# Reading a helical binder against the strands and C-terminal loop of a DUF3850 protein

The target was a bacterial DUF3850 domain-containing protein, and the binder was an 87-residue helical miniprotein.

Target sequence: MSKKHELKTDPAVFQDVYSGEKTWEIRRDDRNFCVDDCLLLLETQHTGQEMQDGKPLVYTGRAVLAHVTYVFSGPAYGLAAGWCIMSIKMVGSRS

Starting binder sequence: LSLNQLENILQALVQKVIRFFRSDASMKEKIKEFKEIDKEIANLLKNSKKAVKKAKKSGDKKLYRDSKKNLADVADLQRFFRKHAFQ

Every structure and every outcome described here came from a computer model, not from an experiment.

## The site and the helices that face it

The target offered two kinds of surface. Its strands supplied an apolar patch (L40, A63, V64, L65), edged by charged residues such as K4, E6, D36 and K89. Beside it ran a C-terminal loop, V91 to S95, with little side-chain bulk at G92 and S93 and a positive charge at R94.

The binder used helices 1 and 3. In the starting model, helix 1 placed L10 against the target's G92, I18 and F21 over the apolar patch, and R22 in a salt bridge with E6. Helix 3 set F80 among C38, L65, H67 and V91, with L77 also against V91. Around them, K69 and D73 hydrogen-bonded to S93, D76 paired with K89, and K83 paired with D36. The binder's C-terminal residue, Q87, met S2 and K3. Each design below changed one binder residue in the parent sequence, the best design so far.

## Helix 3 along the C-terminal loop

The first design carried D73->H. In helix 3, D73 had rested on the target's G92 and hydrogen-bonded to S93. Bottom line on D73->H: predicted binding was essentially unaffected, and the parent sequence stayed. H73 still touched G92 and S93 and hydrogen-bonded to the backbone of S93. Histidine is polar too, which probably let it stand in for the aspartate.

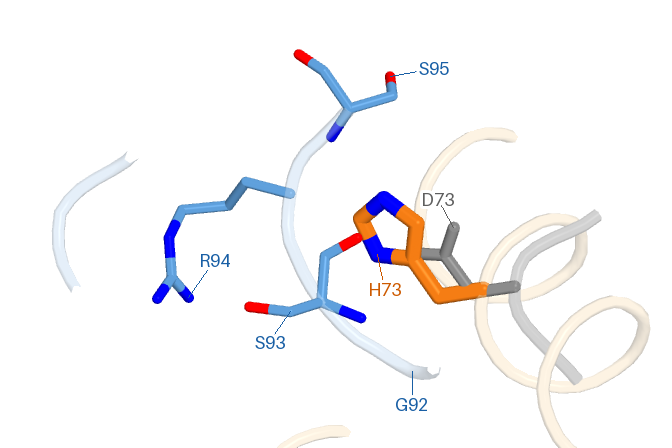
Close-up of D73->H, with the old side chain in gray, the new one in orange and target residues G92, S93, R94 and S95 in blue. Throughout, dashed lines are the polar contacts of just the one model drawn; the description keeps to bonds found in a majority of the models.

Next came D76->S, one turn further along helix 3, where D76 had formed a salt bridge with the target's K89. Here's the takeaway for D76->S: predicted binding held steady, so the parent sequence was kept. S76 made only slight contact with V91, and the salt bridge was gone. That pairing, near the rim of the site, seemingly contributed little to the prediction.

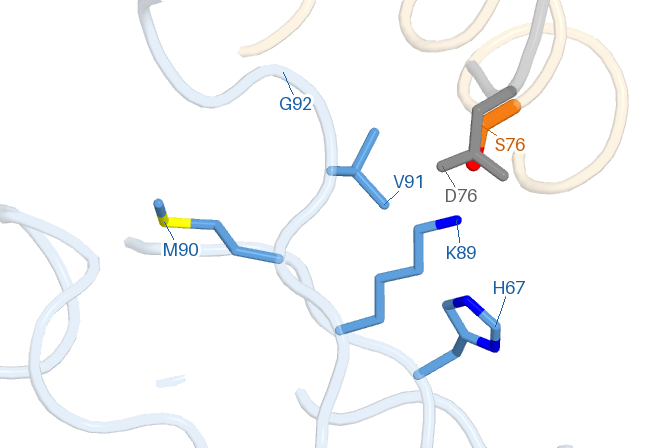
Close-up of D76->S, with target residues H67, K89, M90, V91 and G92.

The following design returned to position 73 with D73->E, again replacing the aspartate that met G92 and S93. In the D73->E variant, the predicted bond with the target was stronger than in the running best, and this design became the new parent sequence. E73 hydrogen-bonded to the backbone of both G92 and S93. On helix 1, E7 gained a salt bridge with R94 and N8 a hydrogen bond to it. Glutamate keeps the acid's charge on a longer side chain, which may have helped it reach the loop.

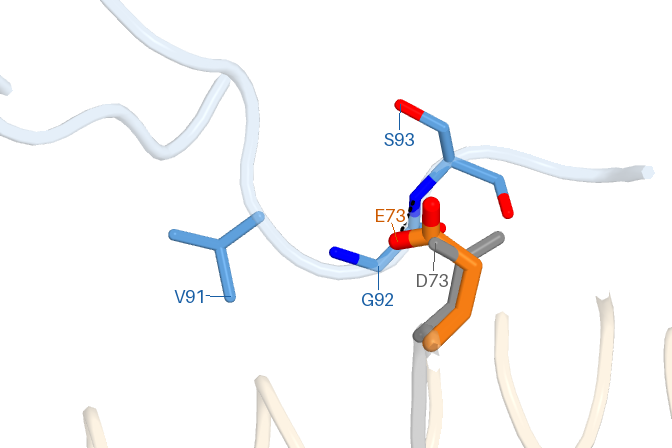
Close-up of D73->E, with target residues V91, G92 and S93.

## The apolar patch and V91

I18->W moved to the middle of helix 1, where I18 had sat against the target's L40, A63 and L65. If I had to sum up I18->W in a word, it'd be worse, and by a wide margin in the prediction; the parent sequence stood. The model could not place this complex with confidence, so no new contacts can be read. Tryptophan's much larger side chain was probably too big for a spot that isoleucine had filled.

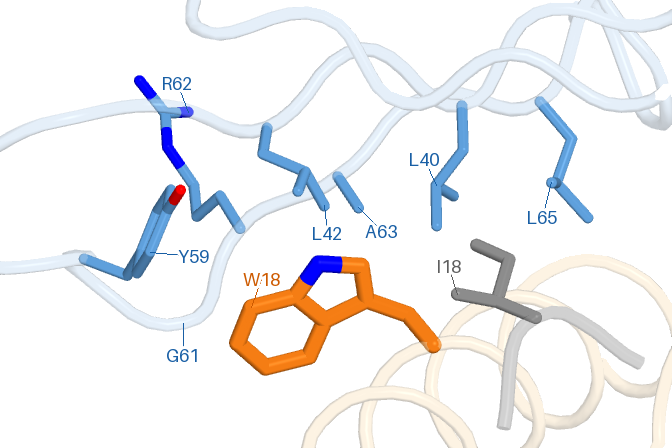
Close-up of I18->W, with target residues L40, L42, Y59, G61, R62, A63 and L65.

L77->N altered the helix 3 residue that lay against the target's V91. Bottom line on L77->N: much poorer predicted binding, and the mutation was dropped. Again the model gave no reliable placement, leaving the contacts of N77 unknown. A polar amide is a poor match for valine, which is the likeliest reason.

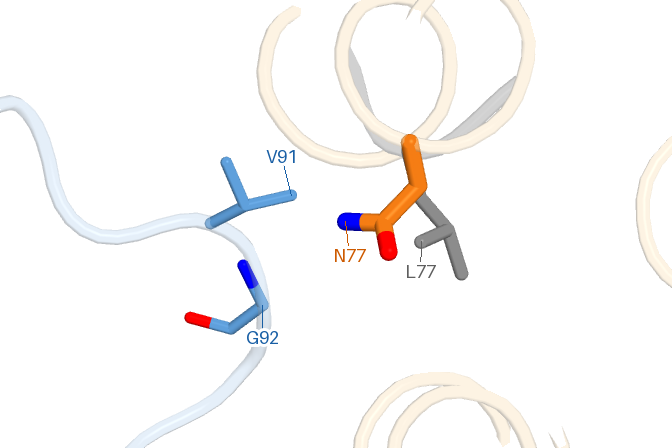
Close-up of L77->N, with target residues V91 and G92.

F80->G removed the large aromatic ring that helix 3 had set among C38, L65, H67 and V91. Here's the takeaway for F80->G: predicted binding deteriorated, and the parent sequence was retained. G80 kept only a faint contact with H67. Elsewhere, Q15 gained a hydrogen bond to the backbone of A63, and H84 came to rest on S2 and K4, while the E7 salt bridge with R94 was lost along with contacts from K69 and E73 to the loop. With no side chain, glycine could not replace the apolar contact, and the new contacts apparently did not make up for it.

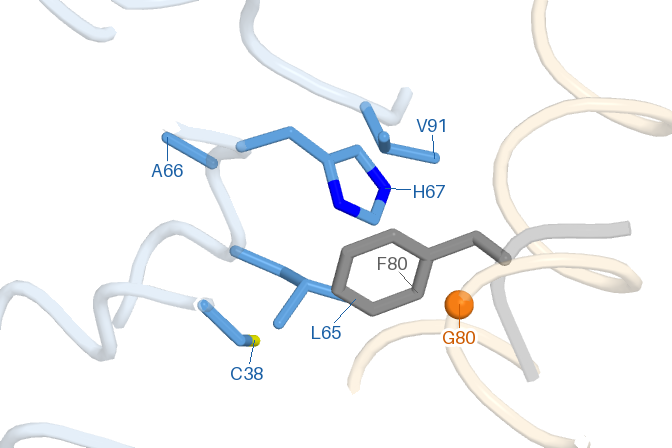
Close-up of F80->G, with target residues C38, L65, A66, H67 and V91.

## Helix 1 beside G92 and R94

Q11->N shortened a helix 1 side chain that had hydrogen-bonded to the backbone of the target's G92. In the Q11->N variant, the predicted bond with the target was weaker than in the running best, so Q11 was kept. N11 hydrogen-bonded to R94 instead, but E7 and N8 both lost their contacts with R94, and K69 came away from S95. The shorter amide probably could not hold the original contact with G92.

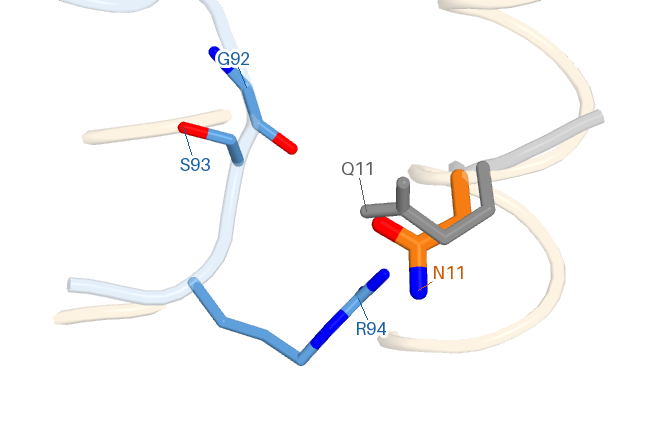
Close-up of Q11->N, with target residues G92, S93 and R94.

L77->M revisited the position facing V91, exchanging one apolar side chain for another. If I had to sum up L77->M in a word, it'd be neutral, as far as the model could tell, and the parent sequence did not change. M77 still covered V91, although E73 lost its hydrogen bond to the backbone of G92. Keeping the side chain apolar was probably what preserved the fit.

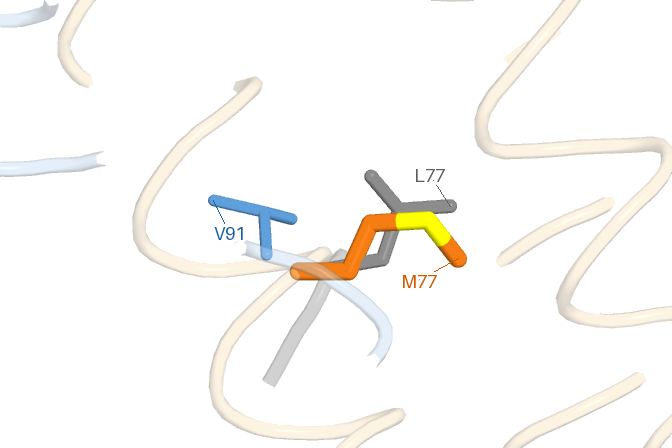
Close-up of L77->M, with target residue V91.

L10->T changed the leucine that helix 1 had laid against G92. Bottom line on L10->T: far poorer predicted binding, and L10 was kept. T10 held no stable contact with the target, and E7, K69 and E73 each lost a contact with the loop. Threonine is smaller and more polar than leucine, so it probably left this spot poorly covered.

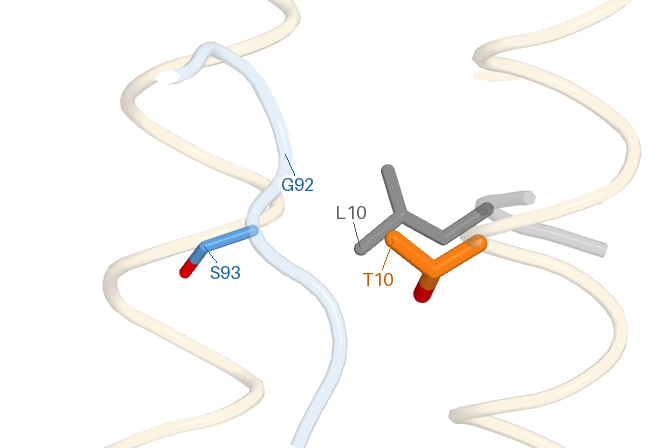
Close-up of L10->T, with target residues G92 and S93.

N8->Q lengthened the amide that had hydrogen-bonded to R94 from helix 1. Here's the takeaway for N8->Q: predicted binding deteriorated, and the design was set aside. Q8 found no lasting partner on the target. Contacts were also lost between K69 and S95, E73 and the backbone of G92, and D76 and K89. The chemistry of the two amides is alike, so the extra length is the likelier culprit.

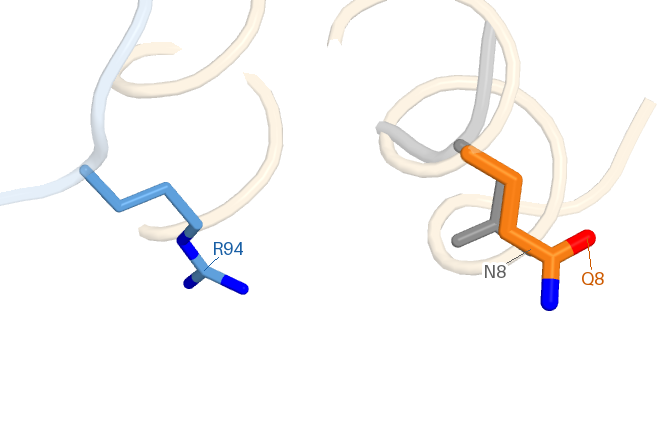
Close-up of N8->Q, with target residue R94.

## From the binder's C-terminus back to the loop

Q87->W replaced the binder's final residue, which had lain against S2, K3 and K4 near the target's N-terminus. In the Q87->W variant, the predicted bond with the target was much weaker than in the running best, and Q87 remained. W87 only grazed S2 and K3. A large, mostly apolar ring is probably a poor partner for serine and lysine.

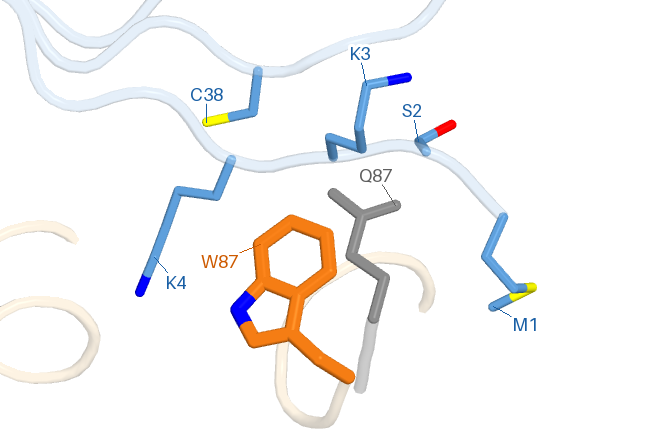
Close-up of Q87->W, with target residues M1, S2, K3, K4 and C38.

L10->F went back to the helix 1 leucine against G92, this time adding an aromatic ring. If I had to sum up L10->F in a word, it'd be worse, by a large predicted margin, and leucine stayed in place. The complex had no trustworthy placement, so contacts cannot explain the result. The ring's added bulk is a plausible cause.

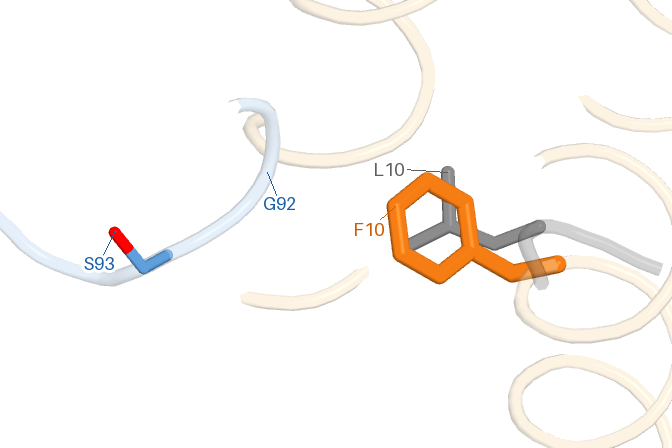
Close-up of L10->F, with target residues G92 and S93.

L77->A trimmed the helix 3 leucine that rested on V91 down to a single methyl group. Bottom line on L77->A: improved predicted binding, and this design became the new parent sequence. A77 made only a light contact with V91, and E73 lost its hydrogen bond to the backbone of G92. The contacts therefore do not explain the gain, though a small apolar residue may simply have fitted more easily here.

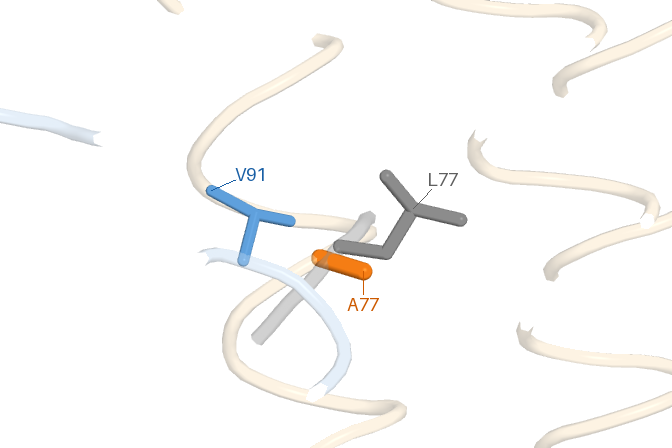
Close-up of L77->A, with target residue V91.

## Over the central strands and out to S95

F80->V replaced the helix 3 phenylalanine that touched C38, L65, H67 and V91 with a smaller apolar residue. Here's the takeaway for F80->V: predicted binding improved greatly, and the design became the new parent sequence. V80 kept H67 and V91. Around it, I18 reached V64, F21 shifted from C38 to L40, and E73 regained its hydrogen bond to the backbone of G92, while R22 lost its contact with L40. Valine probably kept the needed apolar surface with less bulk, letting neighbors settle closer.

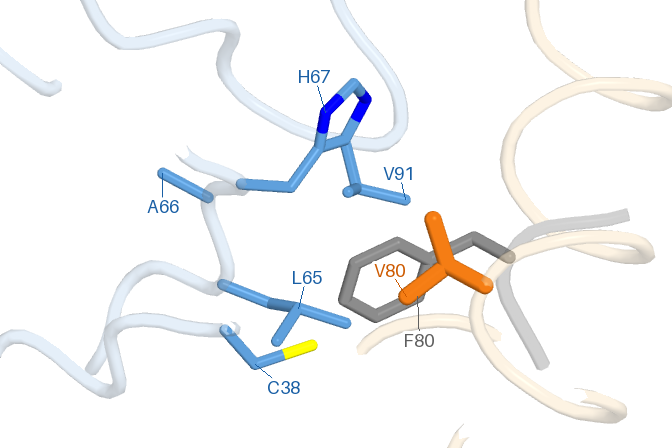
Close-up of F80->V, with target residues C38, L65, A66, H67 and V91.

F21->Y added a hydroxyl to the helix 1 ring that lay over K4, L40 and L65. In the F21->Y variant, the predicted bond with the target was weaker than in the running best, so phenylalanine stayed. Y21 touched the same three residues, so the contact list does not account for the drop. One possibility is the cost of placing a polar group near two leucines.

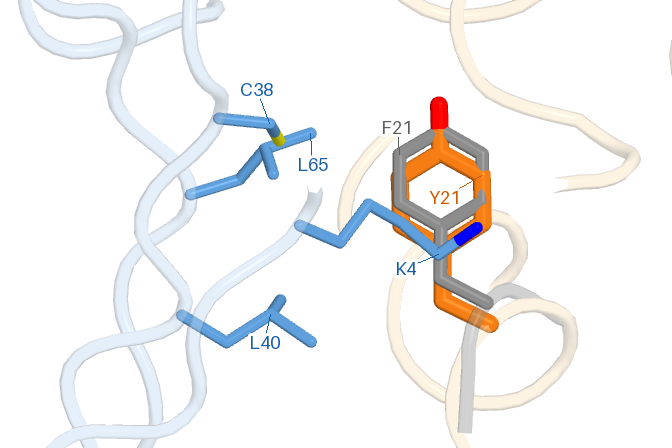
Close-up of F21->Y, with target residues K4, C38, L40 and L65.

D66->F changed a residue near the start of helix 3 that rested on S95. If I had to sum up D66->F in a word, it'd be neutral in the prediction, and the parent sequence was unchanged. F66 touched S95 just as the aspartate had. With that one contact preserved, this position seemed indifferent to charge or aromaticity.

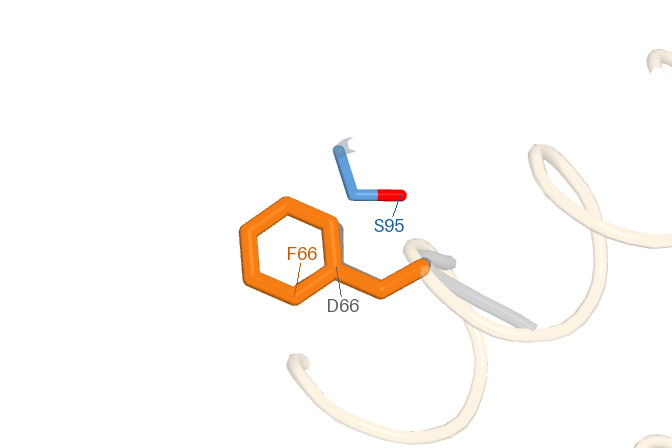
Close-up of D66->F, with target residue S95.

## The assembled interface

The best design overall was the one completed by F80->V, carrying D73->E, L77->A and F80->V together. Its predicted binding was far better than that of the starting sequence.

Final binder sequence: LSLNQLENILQALVQKVIRFFRSDASMKEKIKEFKEIDKEIANLLKNSKKAVKKAKKSGDKKLYRDSKKNLAEVADAQRVFRKHAFQ

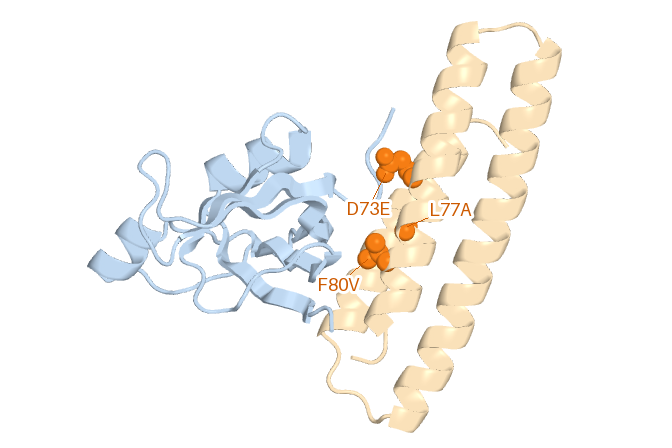
The whole final complex, with the target in pale blue, the binder in pale orange and the side chains that differ from the start as orange spheres.

In this model, N4, E7, N8 and Q11 gathered around R94, and E73 joined the loop backbone to K89. I18, F21 and V80 covered the apolar surface, while R22 paired with E6, and R79 and K83 with D36.

## What this target wants from a binder

The predictions favor an apolar core from helix 1. At position 10, leucine was preferred over both a smaller polar residue and a larger aromatic one. Isoleucine at 18 should not give way to tryptophan, and the ring at 21 did better without a hydroxyl.

Where helix 3 crosses V91 and H67, they favor modest apolar side chains. Position 77 took alanine best, accepted methionine and did badly with asparagine. Position 80 wanted valine; phenylalanine was bulkier than needed, and glycine too little.

Around the C-terminal loop, they favor polar side chains of the right length: glutamate at 73, asparagine at 8 and glutamine at 11. Acids near R94 and K89 suit the charges there, but losing the D76 salt bridge cost nothing noticeable in the parent sequence of that time, so a charge pair is no guarantee of a gain. Position 66 looked tolerant, while the C-terminal glutamine was better left alone than swapped for tryptophan.

The main things to avoid are excess bulk against the strands and polar groups facing V91. Contact counting alone would have missed the gain from L77->A, and whether any of these designs truly binds remains untested.